User: The target is an ArsR family transcriptional regulator from a Deltaproteobacteria bacterium.

Target sequence: MHWDYWADLLKAMAHPIRLKILERLLEDDACVKDLWGCLDLPQAVVSQHLAILRNKGIVKCQREGNTVRYYVRDPKVREIIIMLKEEKDASV

Starting nanobody, numbered sequentially: QVQLVESGGGLVQVGGSLRLSCVVSGSDFNNYTMGWYRQAPGKRREMVADITPGGVTNYAGSVKGRFTISRDNAKKTSYLQMNNVKPEDTGVYYCRLIEDIIYWGQGTQVTVSS

Computed backbone of the complex, before any changes:
């Protein structure tokens, strides 16, 4: 059933830090350093949440020169985050 | 093998319009997110717009209201309609496809002149 899949996906996203990571990654791909700087969080915390997102296939990484950059791969996750971002922007 | 080919770049006057196209081959295009990025000299490449398979769009704040991303799944093509262009829109514009990995086009130059 599709609902078991969607429930697992939504559980993986259901954390304020992971939602902030996903929103930032929609603005641009990012290395881990960019993410912890932007979110003002320790590297270990950001890395832990990235691993959760990566294990579910929501986010992938790709080497670019001397850095590893992360991006949102799953199009449905992109649509969910875009919808949530638009709700936030529309509140003013 | 996946190939992305941009076209439509060139010289455009401030306040003018330009339409960029990105034709994709070797991919099941309809299932993947497309995007447009740009890079000005001496700056990092930045996101301009992206569009999901379902047609959901996302724009950089600097272009919202002036640029429109669209896709034609039958033609495996993504478009960036650039209206009311400004000097800061000058740069090389790249299309991007998010499959299992990210694919980039070769880029097309857009130059905004007064």
């Amino acid at each position: 059933m599709h609902w078991d899949y969607w429930a697992d996906l939504l559980k993986a996203m259901a954390h304020p830090i992971r939602l902030k990571i996903l929103e930032r990654l929609l603005e641009d791909d990012a290395c881990v350093k960019d993410l912890w700087g932007c979110l003002d969080l320790p590297q270990a915390v950001v890395s832990q949440h990235l691993a959760i997102l990566r294990n579910k296939g929501i986010v992938k990484c790709q080497r670019e020169g001397n850095t590893v950059r992360y991006y949102v791969r799953d199009p449905k996750v992109r649509e969910i985050i875009i919808m949530l971002k638009e709700e936030k922007d529309a509140s003013v | 093998q996946v190939q992305l080919v941009e076209s439509g770049g060139g010289l455009v006057q401030v306040g003018g319009s330009l339409r960029l196209s990105c034709v994709v081959s070797g991919s099941d295009f309809n299932n993947y997110t497309m995007g447009w990025y740009r890079q000005a000299p001496g700056k990092r490449r930045e996101m301009v717009a992206d569009i999901t398979p379902g047609g959901v769009t996302n724009y950089a704040g600097s272009v919202k209201g002036r640029f429109t991303i669209s896709r034609d799944n039958a033609k495996k093509t993504s478009y960036l309609q650039m209206n009311n262009v400004k000097p800061e829109d000058t740069g090389v514009y790249y299309c991007r496809l998010i499959e299992d990995i990210i694919y980039w086009g070769q880029g097309t130059q857009v130059t905004v002149s007064s």

Expert: All structures and shifts in binding described here are computed, and no measurement confirms them.

User: What happens with Asn31Asp and Ile101Pro in the nanobody?

Expert: Asn31 in CDR1 grazes the target's Pro75, and Ile101 in CDR3 brushes its Gln62 and Tyr71. The pair is expected to enhance affinity and becomes the working design. Both new residues remain peripheral. Nanobody Tyr37 gains a hydrogen bond to target Asp28, while nanobody Asp100 loses a backbone hydrogen bond to target Tyr71 and a salt bridge to Arg73. Proline may stiffen the loop, but the contacts leave the gain unexplained.

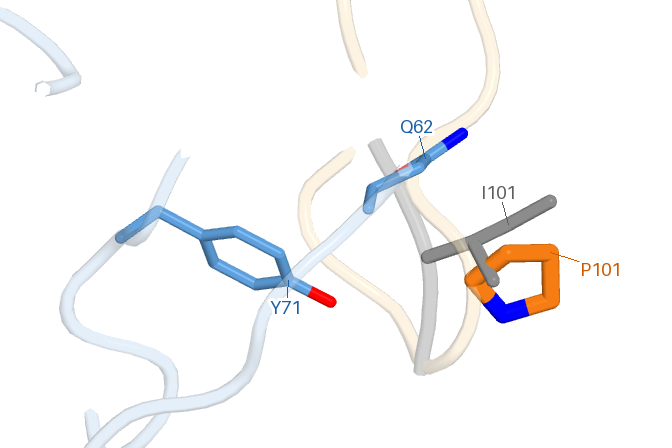
Ile101Pro near Gln62 and Tyr71, with the old side chain gray, the new one orange and target residues blue. The close-ups each come from a single predicted structure, whose polar contacts are dashed; only those that persist from model to model count as bonds in the text.

User: Next, Thr33Val with Asn58Gln?

Expert: Thr33 in CDR1 rests on target Arg78. Asn58 in CDR2 hydrogen-bonds to the target's Leu26 backbone and lies against Ile82. This step is expected to reduce affinity sharply, so it is dropped. Val33 adds contact with Pro75. Gln58 keeps the hydrogen bond but leans on Leu26 instead of Ile82, so its extra length may fit poorly.

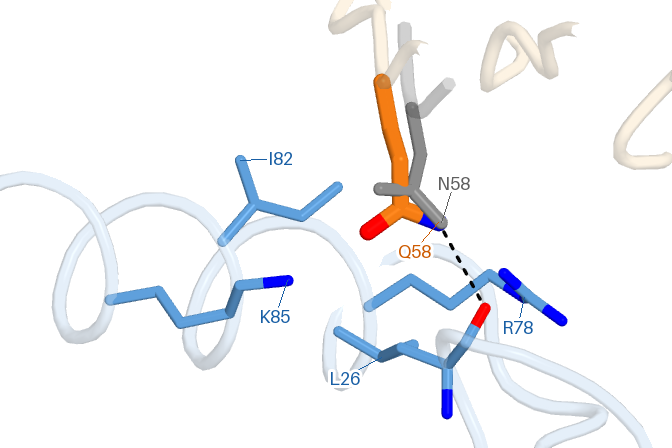
Asn58Gln with target Leu26, Arg78, Ile82 and Lys85.

User: And Thr33Val paired with Ile102Thr?

Expert: Thr33 again starts on target Arg78, while Ile102 in CDR3 touches target Tyr71 and makes a backbone hydrogen bond to Gln62. The combination is expected to enhance affinity, and both changes are kept. Val33 covers Pro75 and Arg78, plausibly a good nonpolar match, and Thr102 settles against Gln62. Nanobody Met47 and Glu99 gain backbone hydrogen bonds to target Asp28 and Tyr71 respectively, though Tyr37 loses its bond. Neither change is isolated, but Gln58 now looks the likelier cause of the previous loss.

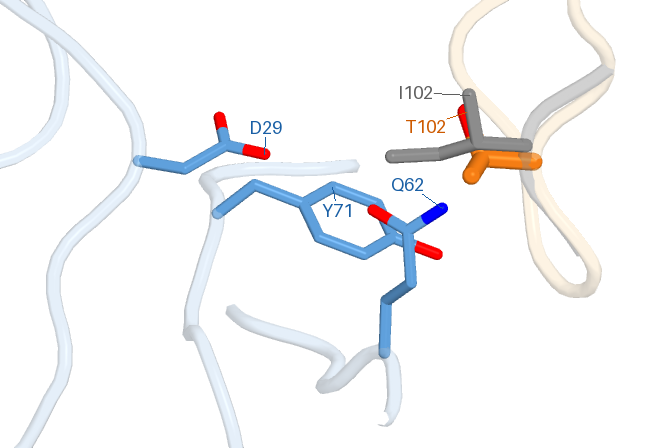
Ile102Thr with target Asp29, Gln62 and Tyr71.

User: What about Arg96Ser and Asp100Val?

Expert: These CDR3 residues form salt bridges in the working design, Arg96 with target Asp29 and Asp100 with target Lys60. A large reduction in affinity is expected, and no reliable pose emerges. Removing both charges probably costs the loop two anchors.

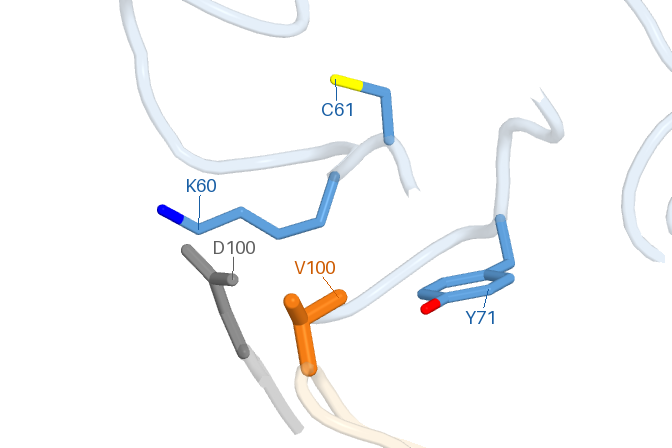
Asp100Val with target Lys60, Cys61 and Tyr71.

User: Suppose the changes are Asn58Asp and Asp100Tyr.

Expert: Asn58 bonds to the target's Leu26 backbone, and Asp100 pairs with its Lys60. Together they are expected to reduce affinity greatly, with the binding mode left uncertain. Aspartate lacks asparagine's hydrogen-bond donor and tyrosine lacks the negative charge, so either could be responsible.

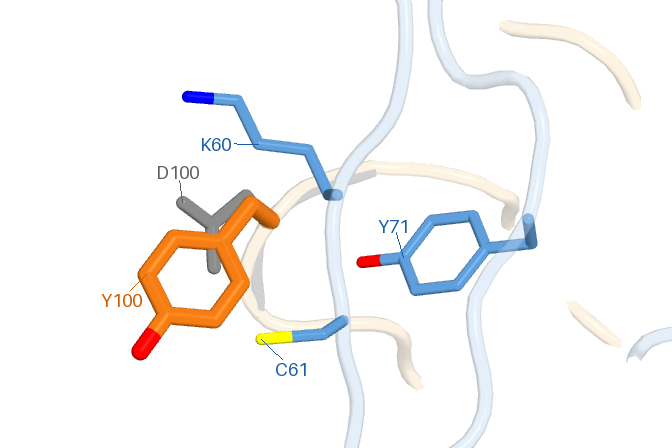
Asp100Tyr overlaid on the earlier pose, with target Lys60, Cys61 and Tyr71.

User: How do Gly54Arg and Glu99Ser fare?

Expert: Gly54 in CDR2 scarcely reaches target Glu79, and Glu99 in CDR3 bonds through its backbone to target Tyr71. These changes are expected to enhance affinity and join the working design. Arg54 lies along Glu79 and forms a salt bridge, while Ser99 retains the backbone bond. The new charge pair is a plausible reason, though serine may contribute.

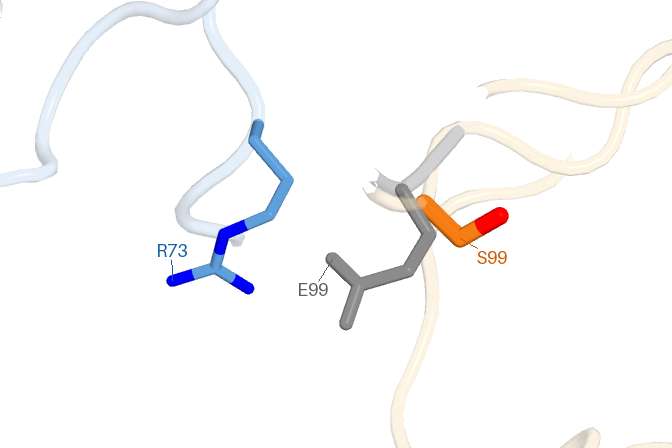
Glu99Ser near target Arg73.

User: What do Thr57Val and Asp100Gln do?

Expert: Thr57 in CDR2 only skims target Ile82, whereas Asp100 holds target Lys60. The step is expected to reduce affinity substantially and gives no dependable complex. Glutamine is polar but neutral, which suggests that polarity alone may not replace the salt bridge.

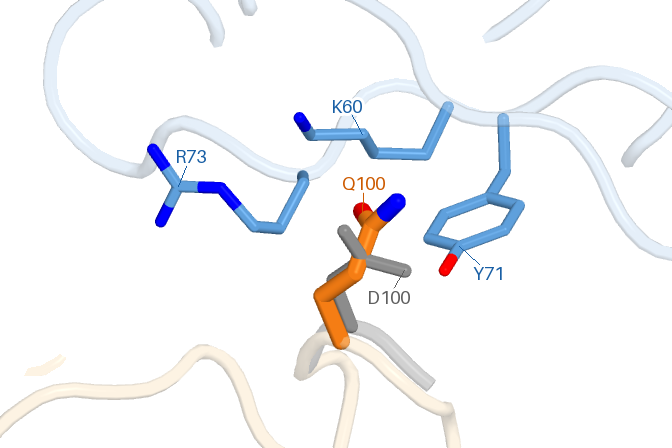
Asp100Gln overlaid on the earlier pose, with target Lys60, Tyr71 and Arg73.

User: And Thr57Ser with Arg96Glu?

Expert: Thr57 has that faint contact with target Ile82, and Arg96 pairs with target Asp29. Expected affinity is heavily reduced, and the nanobody cannot be placed with confidence. Glutamate would face another acid, so repulsion seems a likelier cause than the modest change at 57.

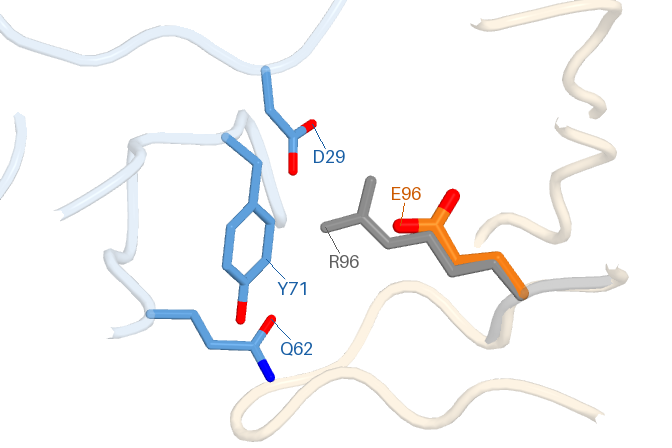
Arg96Glu overlaid on the earlier pose, with target Asp29, Gln62 and Tyr71.

User: How about Val33Tyr and Thr102His?

Expert: Val33 sits on target Pro75 and Arg78, and Thr102 now rests on target Tyr71. This pair is expected to reduce affinity markedly, without a trustworthy pose. Both replacements bring rings that may crowd sites suited to small side chains.

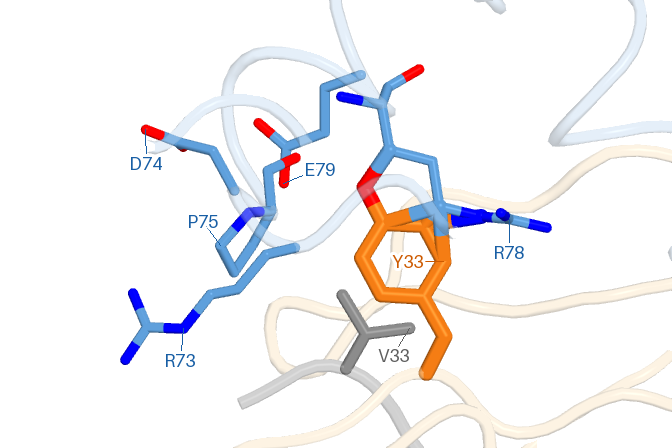
Val33Tyr with target Pro75, Arg78 and Glu79.

User: What follows from Val33Trp with Ile98Thr?

Expert: Val33 covers the same patch, and Ile98 in CDR3 presses against target Tyr71. A steep reduction in affinity is expected, and the arrangement is unresolved. Tryptophan may be too bulky, while threonine offers the aromatic ring less nonpolar surface.

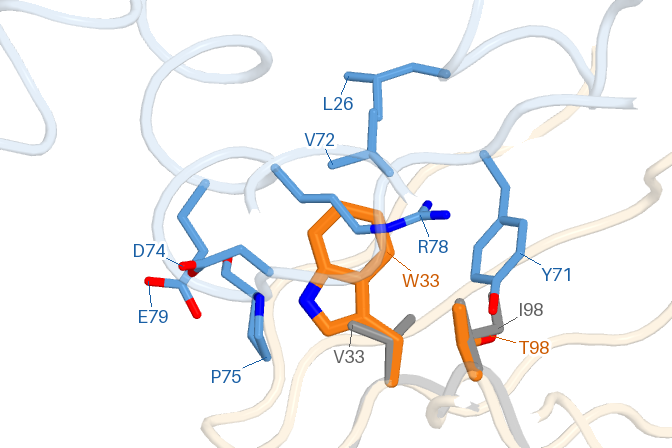
Val33Trp and Ile98Thr overlaid on the earlier pose, with target Tyr71, Pro75 and Arg78.

User: Consider Val33Pro and Asp50Asn.

Expert: Both touch target Arg78, Val33 by packing and Asp50 in CDR2 through a salt bridge. Changing them is expected to reduce affinity severely, and no convincing pose results. Asparagine gives up the charge, and proline could distort the backbone.

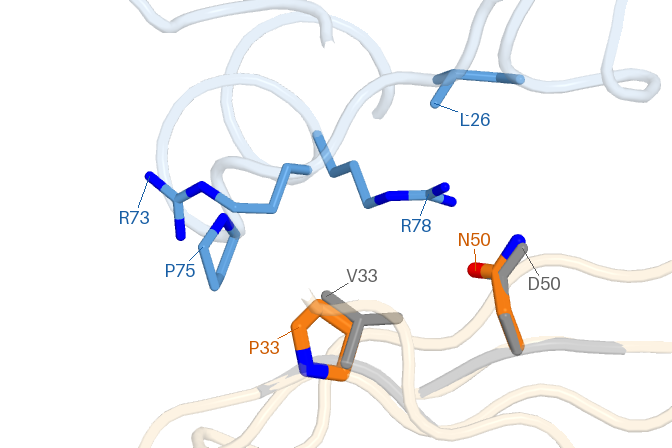
Val33Pro and Asp50Asn overlaid on the earlier pose, with target Leu26, Pro75 and Arg78.

User: What about Ser99Ile with Pro101Phe?

Expert: Ser99 makes a backbone hydrogen bond to target Tyr71, which Pro101 just grazes. The step is expected to reduce affinity considerably. Ile99 keeps the bond, and Phe101 remains marginal. Nanobody Asp100 leaves target Lys60 for Arg73, and it and Thr102 gain backbone bonds to target Tyr71 and Gln62 respectively. The loop may be shifting unfavorably, although these contacts do not clearly explain the loss.

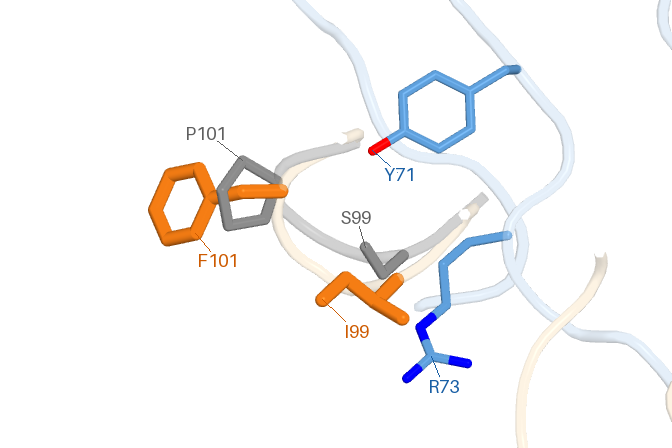
Ser99Ile and Pro101Phe with target Tyr71 and Arg73.

User: And Asn58Lys together with Arg96Ile?

Expert: Asn58 bonds to the target's Leu26 backbone, and Arg96 bridges to its Asp29. Affinity is expected to be greatly reduced, with no credible placement. Isoleucine cannot pair with the acid, and lysine may be too long to reproduce asparagine's fit.

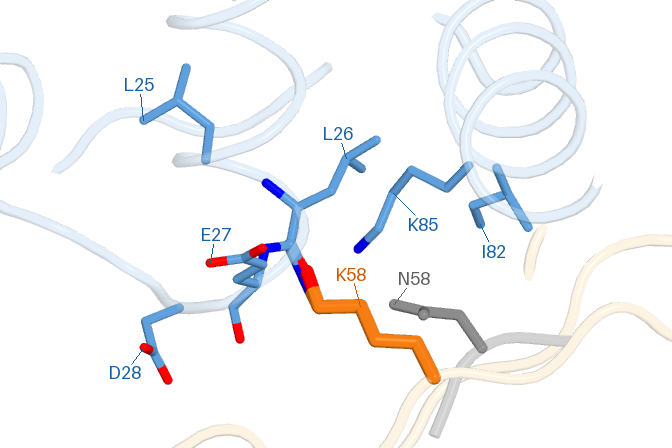
Asn58Lys with target Leu26, Ile82 and Lys85.

User: How do Asp31Trp and Asp100Arg compare with the working design?

Expert: Asp31 hardly meets target Pro75, while Asp100 pairs with target Lys60. These changes are expected to reduce affinity sharply and leave the pose in doubt. Arginine probably meets repulsion from Lys60 and nearby Arg73. Tryptophan's share is unclear.

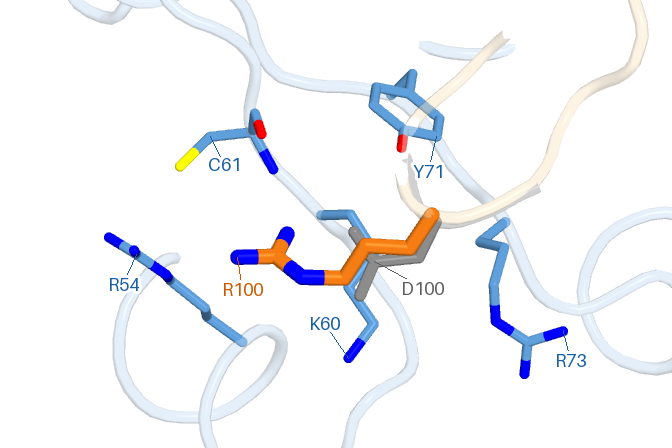
Asp100Arg overlaid on the earlier pose, with target Lys60, Tyr71 and Arg73.

User: What happens with Asp31Leu and Ile98Leu?

Expert: Asp31 is at the edge of target Pro75, and Ile98 lies on target Tyr71. The expectation is a large reduction in affinity, without a reliable structure. Isoleucine's particular branching may matter, or position 31 may need to stay polar, and this step cannot separate the two.

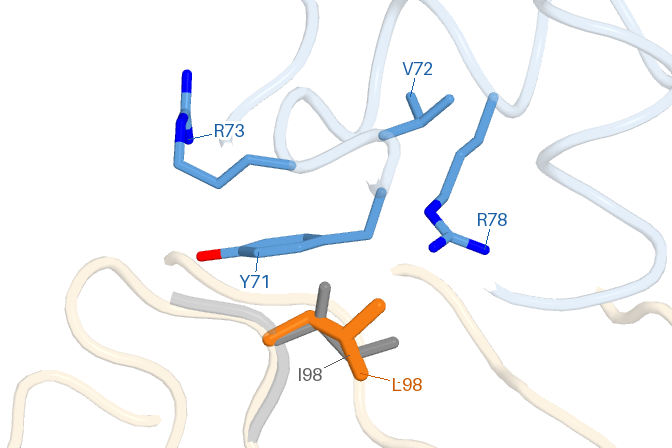
Ile98Leu overlaid on the earlier pose, with target Tyr71, Val72 and Arg73.

User: And Val33Gly with Pro101Glu?

Expert: Val33 contacts target Pro75 and Arg78, and Pro101 lightly touches target Tyr71. The pair is expected to reduce affinity strongly, and its binding mode is uncertain. Glycine removes the packing side chain, while losing proline may loosen CDR3.

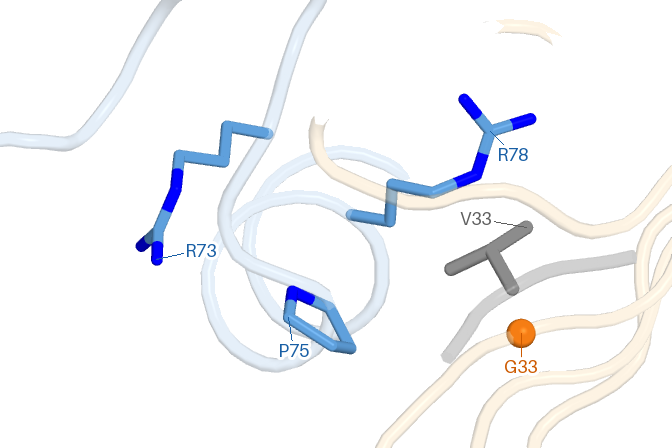
Val33Gly with target Arg73, Pro75 and Arg78.

User: Which design comes out best, and what does this target want?

Expert: The best carries Asn31Asp, Thr33Val, Gly54Arg, Glu99Ser, Ile101Pro and Ile102Thr. It is expected to enhance affinity greatly over the start, and its interface is modelled with confidence.

Final sequence: QVQLVESGGGLVQVGGSLRLSCVVSGSDFNDYVMGWYRQAPGKRREMVADITPRGVTNYAGSVKGRFTISRDNAKKTSYLQMNNVKPEDTGVYYCRLISDPTYWGQGTQVTVSS

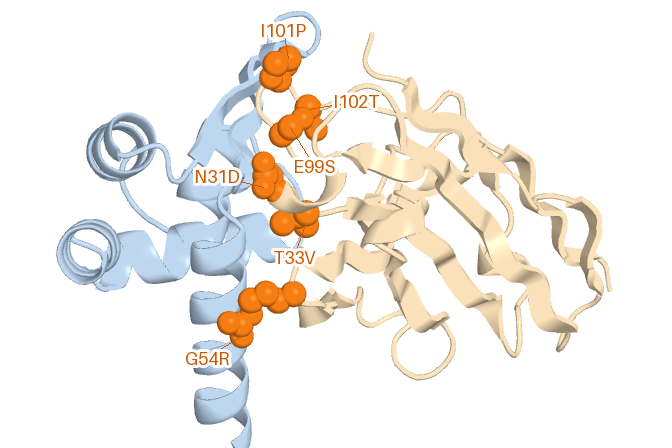
The final complex, target pale blue and nanobody pale orange, with side chains that differ from the start as orange spheres.

The predictions favor matched charges: nanobody Asp50 against target Arg78, Arg54 against Glu79, Arg96 against Asp29 and Asp100 against Lys60. Framework Arg44 also pairs with target Glu64, and Met47 rests on Glu27 and Asp28.

They also favor compact packing, with nanobody Val33 on the target's helical Pro75 and Arg78, and Ile98 and Thr102 on its strand residue Tyr71, which also bonds to the Ser99 backbone. Position 58 appears to suit a short, neutral amide directed at the target's Leu26 backbone, and 101 suits proline.

The changes to avoid are neutralizing or reversing the charges at 50, 96 and 100, placing aromatics, proline or glycine at 33, and replacing Asn58, Ile98 or Pro101. Because every step changes two residues, these single-position preferences remain inferences.